# Shaping a minibinder for a Campylobacter PIN-like domain

Let's begin with a phenylalanine. It sits on a helix of our target, a PIN-like domain-containing protein from Campylobacter jejuni, in a site that also takes in a loop and a strand.

Here is the target: MRAYLIDAENINLDHFFNQYHFDKKDKKSVFYLVGNANIHFSFHSLSFLCKHKFKIHTFTQVSKDYADKIILTLLGTISKKPKIKKIFIVSNDKIFDHLEYIRISFKKNIKLVKFNNQTNPPATPKPSKIEVYFSKNKENILALKNQAQNKADFHNLLAKNHSCGAEIYAFIKEKYPKWLKAFNDKENTKNV

And here is our starting minibinder, 64 residues long: GKVLSKIEKAEIRVLNRLLAHIAYGRKEVKKKMKESDSEELEEMKEKLKKVRKKLKELIKEIKN

In silico complex, binder last:
Amino acid sequence: MRAYLIDAENINLDHFFNQYHFDKKDKKSVFYLVGNANIHFSFHSLSFLCKHKFKIHTFTQVSKDYADKIILTLLGTISKKPKIKKIFIVSNDKIFDHLEYIRISFKKNIKLVKFNNQTNPPATPKPSKIEVYFSKNKENILALKNQAQNKADFHNLLAKNHSCGAEIYAFIKEKYPKWLKAFNDKENTKNV
Amino acid sequence: GKVLSKIEKAEIRVLNRLLAHIAYGRKEVKKKMKESDSEELEEMKEKLKKVRKKLKELIKEIKN
Repeated sequence: MRAYLIDAENINLDHFFNQYHFDKKDKKSVFYLVGNANIHFSFHSLSFLCKHKFKIHTFTQVSKDYADKIILTLLGTISKKPKIKKIFIVSNDKIFDHLEYIRISFKKNIKLVKFNNQTNPPATPKPSKIEVYFSKNKENILALKNQAQNKADFHNLLAKNHSCGAEIYAFIKEKYPKWLKAFNDKENTKNV
Repeated sequence: GKVLSKIEKAEIRVLNRLLAHIAYGRKEVKKKMKESDSEELEEMKEKLKKVRKKLKELIKEIKN
């Protein structure tokens, strides 16, 4: 089992849970989130956390470095748990830069994870022209899907009703393949 | 029941705020599912159900 000690005063939690690469060994991870009483999560972050064990350590009064003190206290407590094989401290605070004493004293594999709250890629990947068009016309396109008897009929209806109909079909094939899978179910029902 | 510390009361308040957001999200998903058949909506419905259950379990653990 892995434990994550996350400084929510220093780390943007939603960016971290969206962008940090969790591997196969994180399937049974526990998350200790340390922050003030105003801590918030996107639904994506909360959904991820609920697949795991997590605890929120919050206080109404916050002073400078208060989260660091709580994280160090938790580190001492959880380092005694033999089921926890690896501990990640998620903070950009320099107080954690020199962990050699802590590693020796607790006899645990302890890793510091520094995380850039601002992404270095462009602020937002620009959605493709067809992705924007699909989002704006999704209800009409869905109505054509429900009207269509098969994949070929759907492709033809898209081409008839939208000048970019072939591009819409290719986008659906790539991003929403299960819409096209529904026509396989219709064909099976008609043959039986 | 258990007398809750100031810290435990603050933790429960955060969890109850999250439950309120989940309840709103569940209502919106149910409304949209009456209008369309979407695998994304079904997946969202199941995620919201699991999240709600987990948050309630965490509150129970604090109160015990």

That phenylalanine is the target's Phe43. Each candidate we look at makes one or two substitutions in the binder, always working from the best design so far. Every structure and outcome here is a model's prediction, with no experiment behind it.

## 1. Glycine in place of Ala10

We start in the binder's first helix, with glycine in place of Ala10. The starting design has no reliable placement on the target, so we can't say what the alanine touches. Computed binding goes up, and we keep the glycine. The binder now settles onto the site, although Gly10 only grazes the target's Thr58. Perhaps losing the methyl group lets the helix approach more closely.

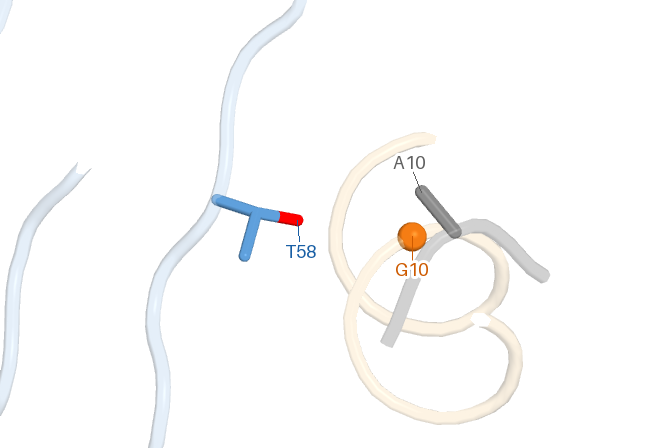
Glycine in place of Ala10 near target Thr58, with the old side chain gray, the new residue orange and the target's residues blue. Here and below, any dashes link polar atoms that lie close in one sampled model; some don't hold up in repeat predictions, and the text doesn't count them.

## 2. Leucine in place of Val51

In the second helix, Val51 nestles among the target's Phe43, Leu46, Ser47 and Cys50. With leucine in its place, the candidate is predicted to bind far more weakly. The model can no longer place it reliably, which suggests that this spot is too closely fitted for an extra carbon.

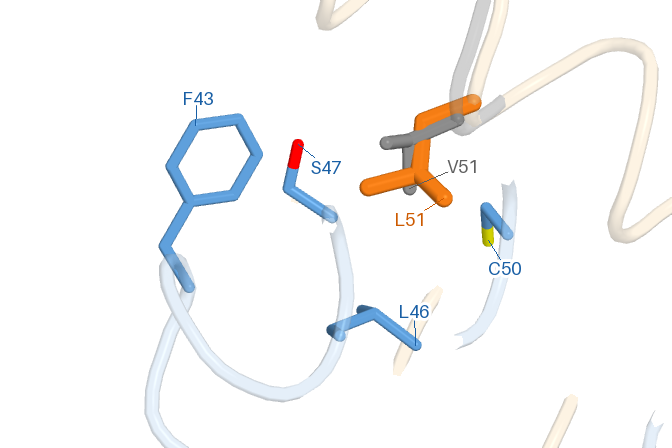
Leucine in place of Val51, laid onto the earlier pose, with target Phe43, Leu46, Ser47 and Cys50.

## 3. Valine in place of Leu55

One turn along, we put valine in place of Leu55, which rests against the target's Leu46. Computed binding goes down sharply, and no convincing arrangement remains. The design may depend on leucine's reach at this stage, though the contacts alone don't establish that.

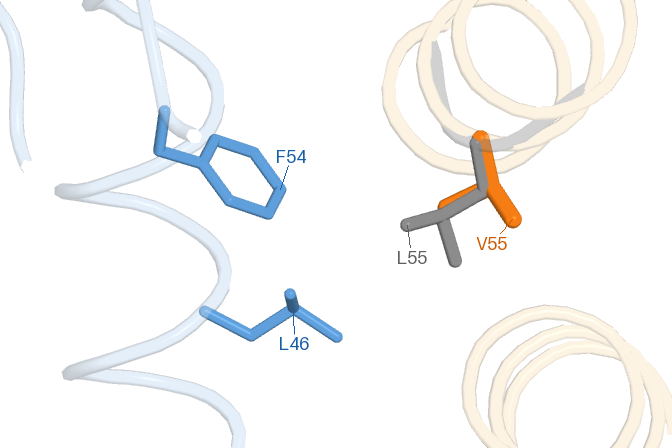
Valine in place of Leu55, laid onto the earlier pose, with target Leu46 and Phe54.

## 4. Phenylalanine in place of Glu11, tyrosine in place of Ile22

Now consider a pair in the first helix. Phenylalanine replaces Glu11, which touches the target's Ile56 and hydrogen-bonds to its backbone. Tyrosine replaces Ile22, which lies against the target's Phe43 and Leu46. The pair is predicted to be very harmful, leaving the binder without a clear position. Phenylalanine cannot make that hydrogen bond, and tyrosine may be too bulky, but we can't separate their effects.

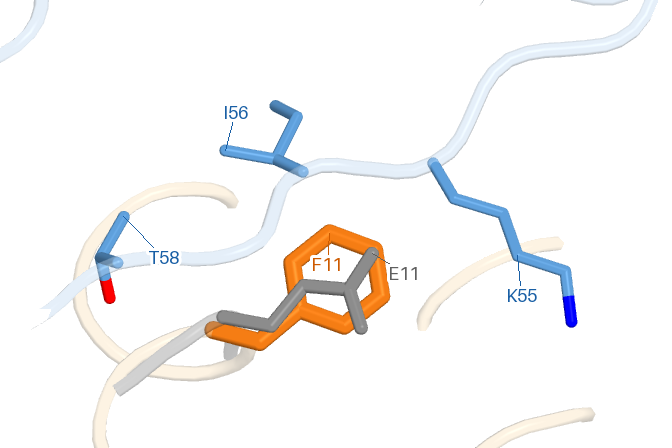
Phenylalanine in place of Glu11, laid onto the earlier pose, with target Lys55, Ile56 and Thr58.

## 5. Glutamate in place of Lys47, tyrosine in place of Leu48

Lys47 and Leu48, neighbors in the second helix, both lean on the target's Phe43. They become glutamate and tyrosine, respectively. This candidate is predicted to bind more tightly, and both substitutions carry forward.

The binder shifts, with both new residues still against Phe43. Glu47 also hydrogen-bonds to the target's Ser47 and forms a salt bridge with its Lys51, while Tyr48 offers one aromatic ring to another. Either substitution, or both, could explain the gain.

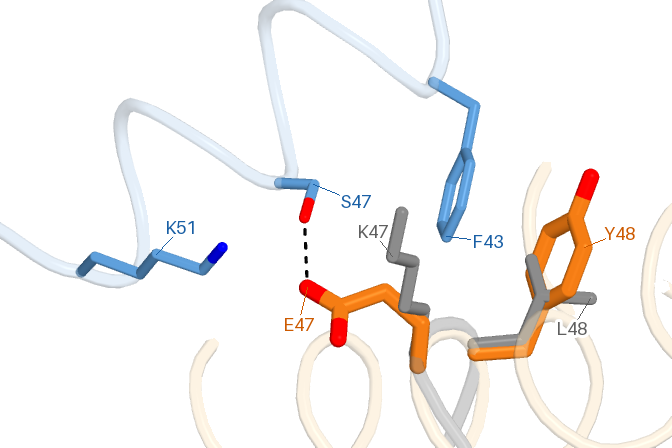
Glutamate and tyrosine in place of Lys47 and Leu48, with target Phe43, Ser47 and Lys51.

## 6. Lysine in place of Glu40

What about lysine in place of Glu40, a second-helix residue with no lasting target contact? Computed binding stays about level, so we keep glutamate. The binder moves, but lysine finds no partner either, which probably explains why reversing the charge matters so little.

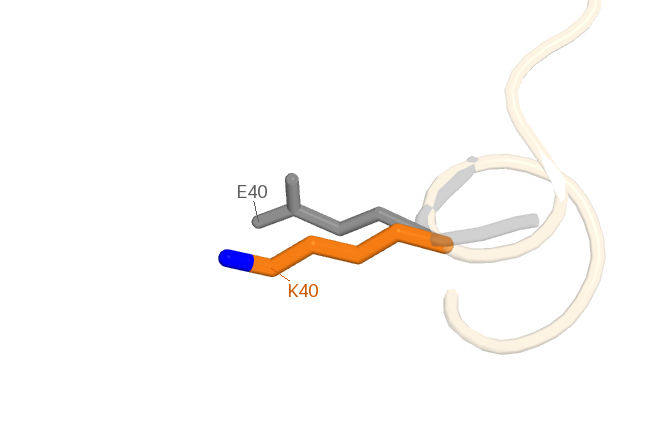
Lysine in place of Glu40, with no target residue near enough to draw.

## 7. Asparagine in place of Gly10

We return to Gly10, which just brushes the target's Thr58, and try asparagine. The substitution is predicted to be harmful. The binder shifts, and asparagine makes only glancing contact with the target's Thr58 and Thr60. Since glycine outperforms both alanine and asparagine, a side chain here may simply get in the way.

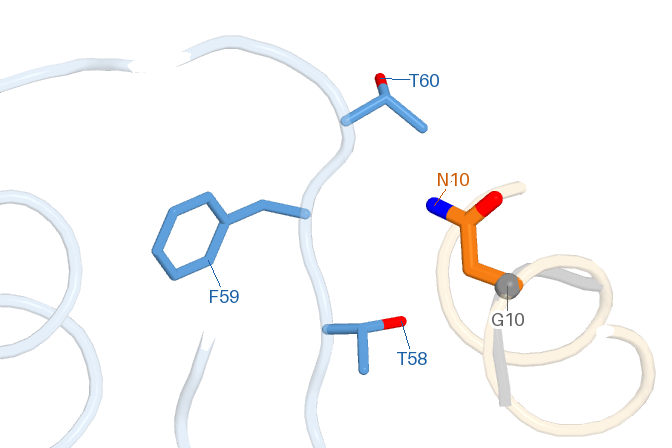
Asparagine in place of Gly10, with target Thr58, Phe59 and Thr60.

## 8. Aspartate in place of Glu11, phenylalanine in place of Ile22

Here aspartate replaces Glu11, the hydrogen-bond partner of the target's Ile56 backbone, and phenylalanine replaces Ile22, beside the target's Phe43 and Leu46. Computed binding goes down a long way, and the placement becomes unreliable. Aspartate keeps the charge but may fall short of the strand, while a ring at position 22 may crowd the target's helix. Again, either could be responsible.

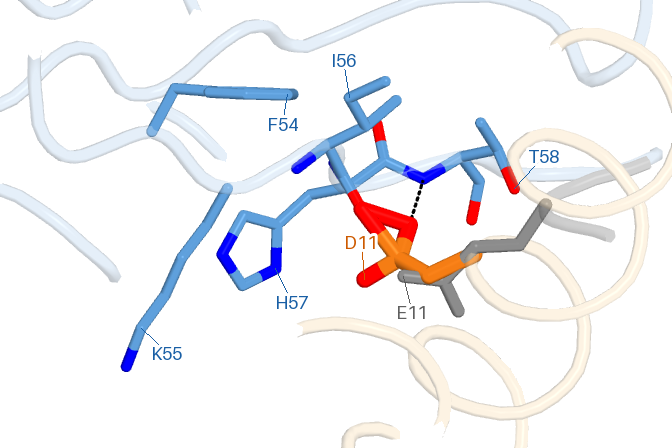
Aspartate in place of Glu11, with target residues Phe54 through Thr58.

## 9. Alanine in place of Val51

Next comes alanine in place of Val51, amid the target's Phe43, Leu46, Ser47 and Cys50. The candidate is predicted to bind much more weakly, with no dependable docking position. Alanine probably underfills a space that leucine overfills, leaving valine as the best fit of the three.

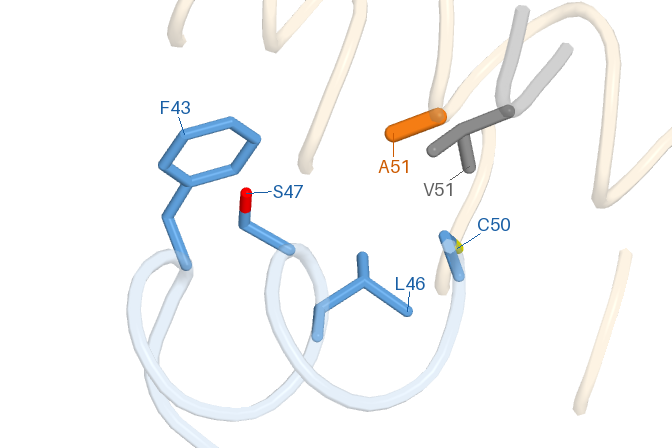
Alanine in place of Val51, with target Phe43, Leu46, Ser47 and Cys50.

## 10. Valine in place of Leu55

Leu55 now touches both Leu46 and Cys50 on the target, and we try valine there again. This time computed binding goes up, giving us a new best design so far.

Val55 keeps only the Leu46 contact. Elsewhere, the binder's Ile7 meets the target's His57, and the binder's Val51 loses touch with Cys50. Notice that this same substitution is predicted to be very harmful in candidate 3. Only Glu47 and Tyr48 distinguish the two candidates, so they may seat the helix in a way that suits the shorter side chain.

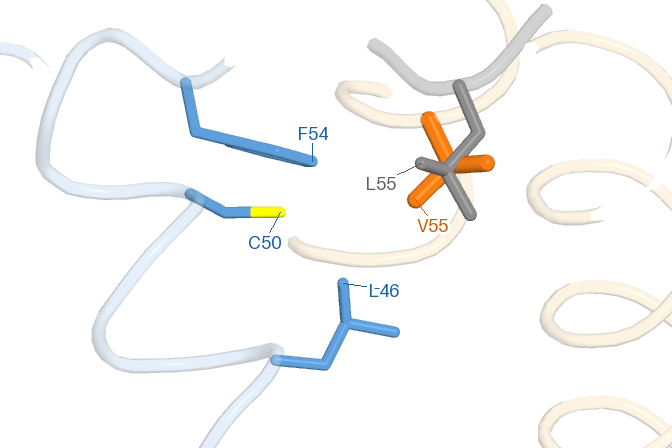
Valine in place of Leu55, with target Leu46, Cys50 and Phe54.

## 11. Isoleucine in place of Leu18

Leu18, in the first helix, presses against the target's Phe41 and Leu46. Isoleucine in its place is predicted to be very harmful. It touches the same two residues, but the binder shifts. Although Val51 regains the target's Cys50, Ile22 loses the target's Phe43 and Val55 loses its Leu46. Branching closer to the backbone seems to disturb packing across both helices.

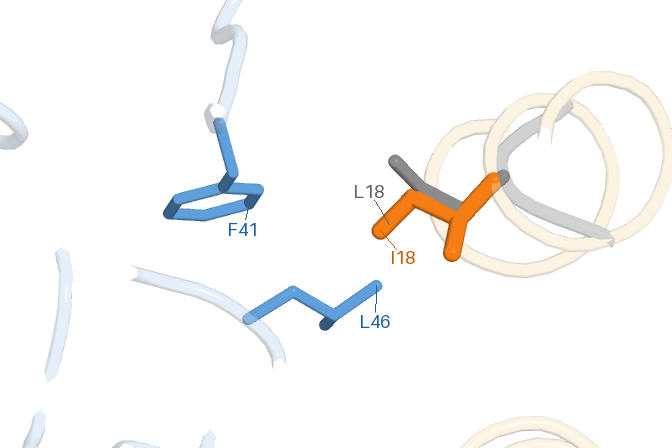
Isoleucine in place of Leu18, with target Phe41 and Leu46.

## 12. Glutamate in place of Tyr48

Now we put glutamate in place of Tyr48, which lies against the target's Phe43. Computed binding goes down, and tyrosine stays. Glutamate still reaches Phe43, but a charged carboxylate is presumably a poorer companion for that nonpolar ring.

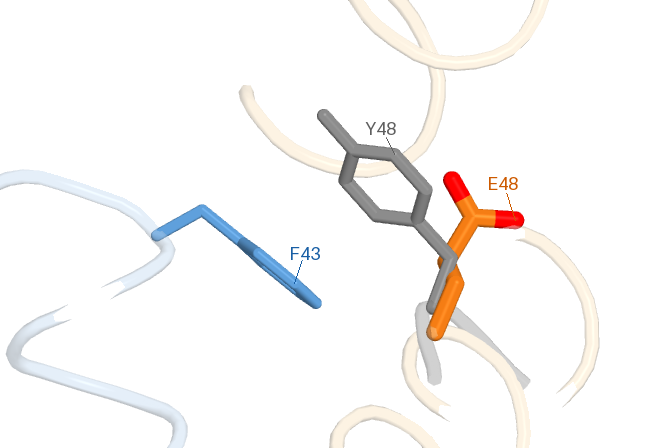
Glutamate in place of Tyr48, with target Phe43.

## 13. Aspartate in place of Ile7, phenylalanine in place of Lys50

This candidate changes both helices. Aspartate replaces Ile7, which touches the target's His57, and phenylalanine replaces Lys50, which has no consistent target contact. It is predicted to bind more tightly, and we keep both substitutions.

Asp7 hydrogen-bonds to His57, while Phe50 lies over the target's Cys50 and Lys51. As the binder adjusts, Glu47 rests against the target's Ser47, and Ile22 loses the target's Phe43. The gain could come from the new hydrogen bond, the broader nonpolar surface, or both.

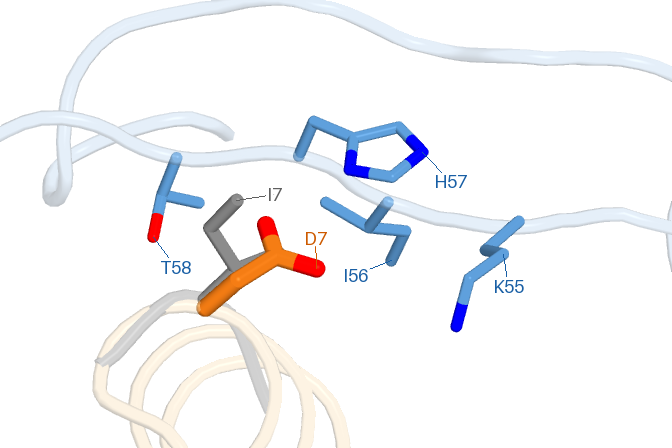
Aspartate in place of Ile7, with target Lys55, Ile56, His57 and Thr58.

## 14. Glutamine in place of Leu58

Late in the second helix, Leu58 rests on the target's Phe54. With glutamine in its place, computed binding goes down steeply.

Glutamine still touches Phe54 and even hydrogen-bonds to its backbone. But the binder shifts: Asp7 loses its bond to the target's His57, and Glu11 trades the target's Lys55 and Ile56 backbone for its His57 and Thr58. The added hydrogen bonds apparently don't repay the loss of a nonpolar side chain and the earlier alignment along the strand.

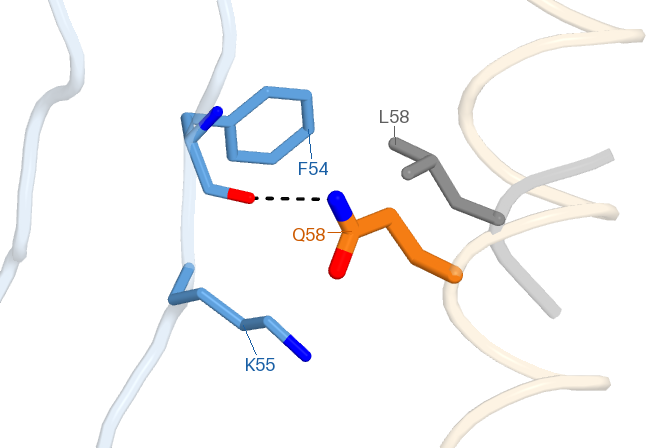
Glutamine in place of Leu58, with target Phe54 and Lys55.

## 15. Arginine in place of Lys31

Lys31, in the first helix, makes no sustained contact with the target. Arginine in its place is predicted to be harmless but brings no clear gain, so lysine stays. The binder repositions, yet arginine also goes unpartnered, as we might expect of a like-charged swap away from the interface.

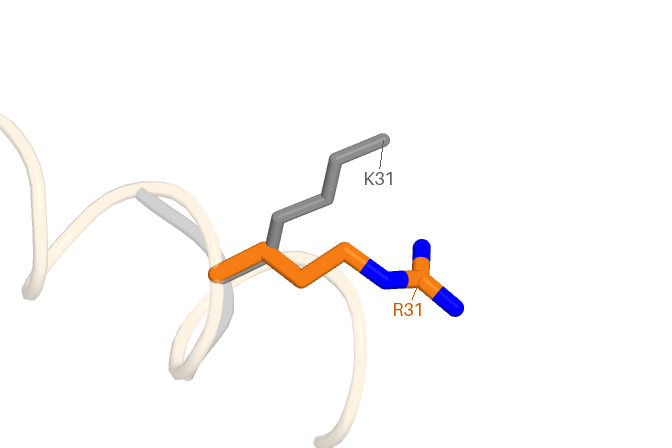
Arginine in place of Lys31, with no target residue near enough to draw.

## 16. Lysine in place of Leu18, valine in place of Ile22

Lysine now replaces Leu18, which contacts the target's Phe41 and Leu46, and valine replaces Ile22, which also contacts Leu46. Computed binding hardly changes, and neither is kept.

Lys18 preserves both contacts and adds a hydrogen bond to the Phe41 backbone. In the shifted complex, Val22 meets the target's Phe43, and the binder's Arg17 loses the target's Asn38. Lysine's flexible carbon chain may stand in for leucine better than isoleucine does, though the two substitutions could also offset each other.

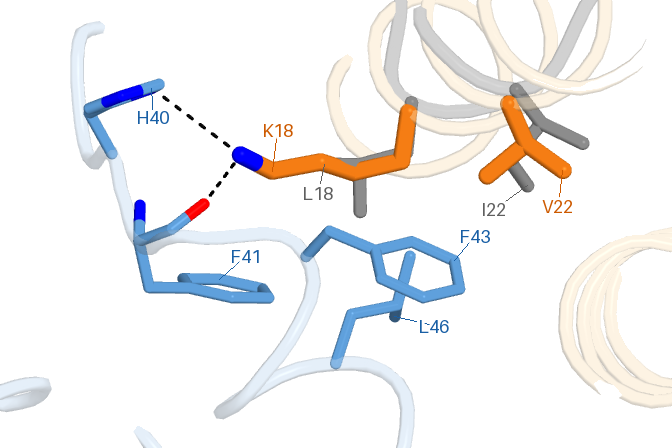
Lysine and valine in place of Leu18 and Ile22, with target His40, Phe41, Phe43 and Leu46.

## 17. Glutamine in place of Arg13

We try glutamine in place of Arg13, a first-helix residue with no regular partner on the target. The candidate is predicted to bind about as tightly as the best design so far, which we retain. Glutamine finds no partner either, suggesting that this position contributes little.

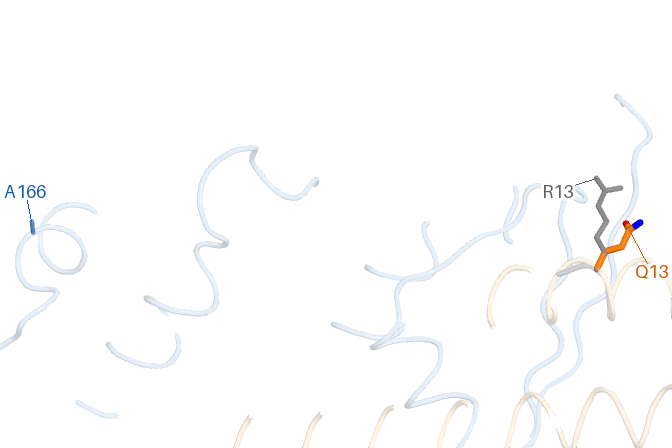
Glutamine in place of Arg13, with target Ala166.

## 18. Glutamate in place of His21

His21, in the first helix, skims the target's His40. With glutamate there, computed binding holds roughly steady, so histidine stays. Glutamate does settle against His40 and hydrogen-bond to it, but that may only repay the cost of pulling a charge away from water.

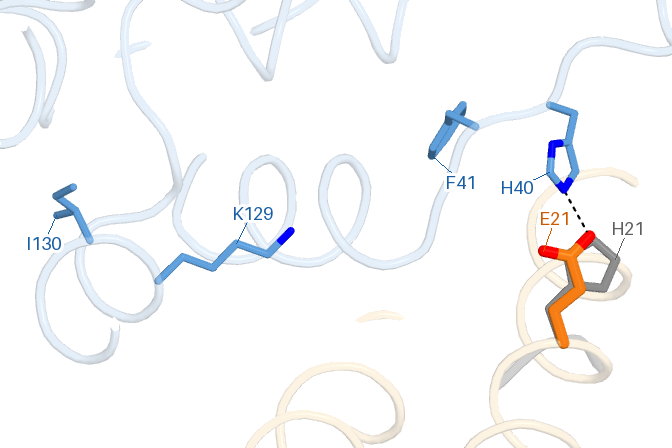
Glutamate in place of His21, with target His40, Phe41, Lys129 and Ile130.

## What this target wants from a binder

Our overall best is candidate 13, predicted to bind far more tightly than the start, with a confidently modelled interface. It carries the new residues Asp7, Gly10, Glu47, Tyr48, Phe50 and Val55.

Its sequence is: GKVLSKDEKGEIRVLNRLLAHIAYGRKEVKKKMKESDSEELEEMKEEYKFVRKKVKELIKEIKN

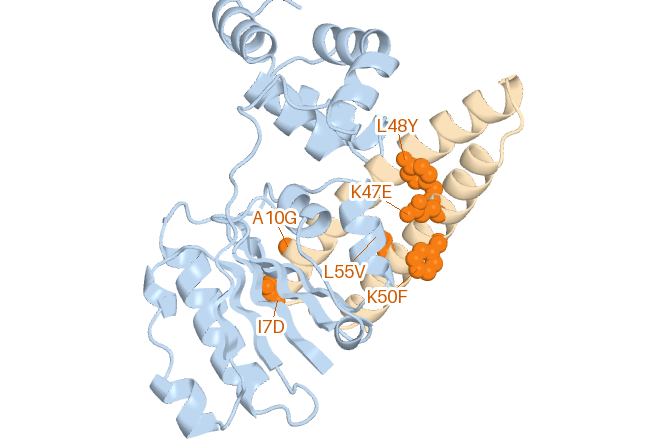
The final complex, with the target pale blue, the binder pale orange and side chains that differ from the start as orange spheres.

The predictions favor a closely fitted nonpolar surface over the target's Phe41, Phe43, Leu46, Cys50 and Phe54. On the binder, that means valine at 51, leucine at 18 and 58, and tyrosine over glutamate at 48. Ile22 and Val55 cover the target's Leu46, though Val55 is favored only once Glu47 and Tyr48 are present.

Around that core, the favored design uses polar side chains: Asp7 for the target's His57, Glu11 for its Ile56 backbone, Arg17 for its loop backbone at Ala37 and Ile39, and Glu47 for its Ser47. The binder's Phe50 extends the packing, but like Asp7, Glu11 and Glu47, it is never tested alone.

Finally, the predictions argue against a side chain at binder position 10, a change of size at 51, isoleucine at 18, glutamine at 58, and replacing Glu11 while putting a ring at 22.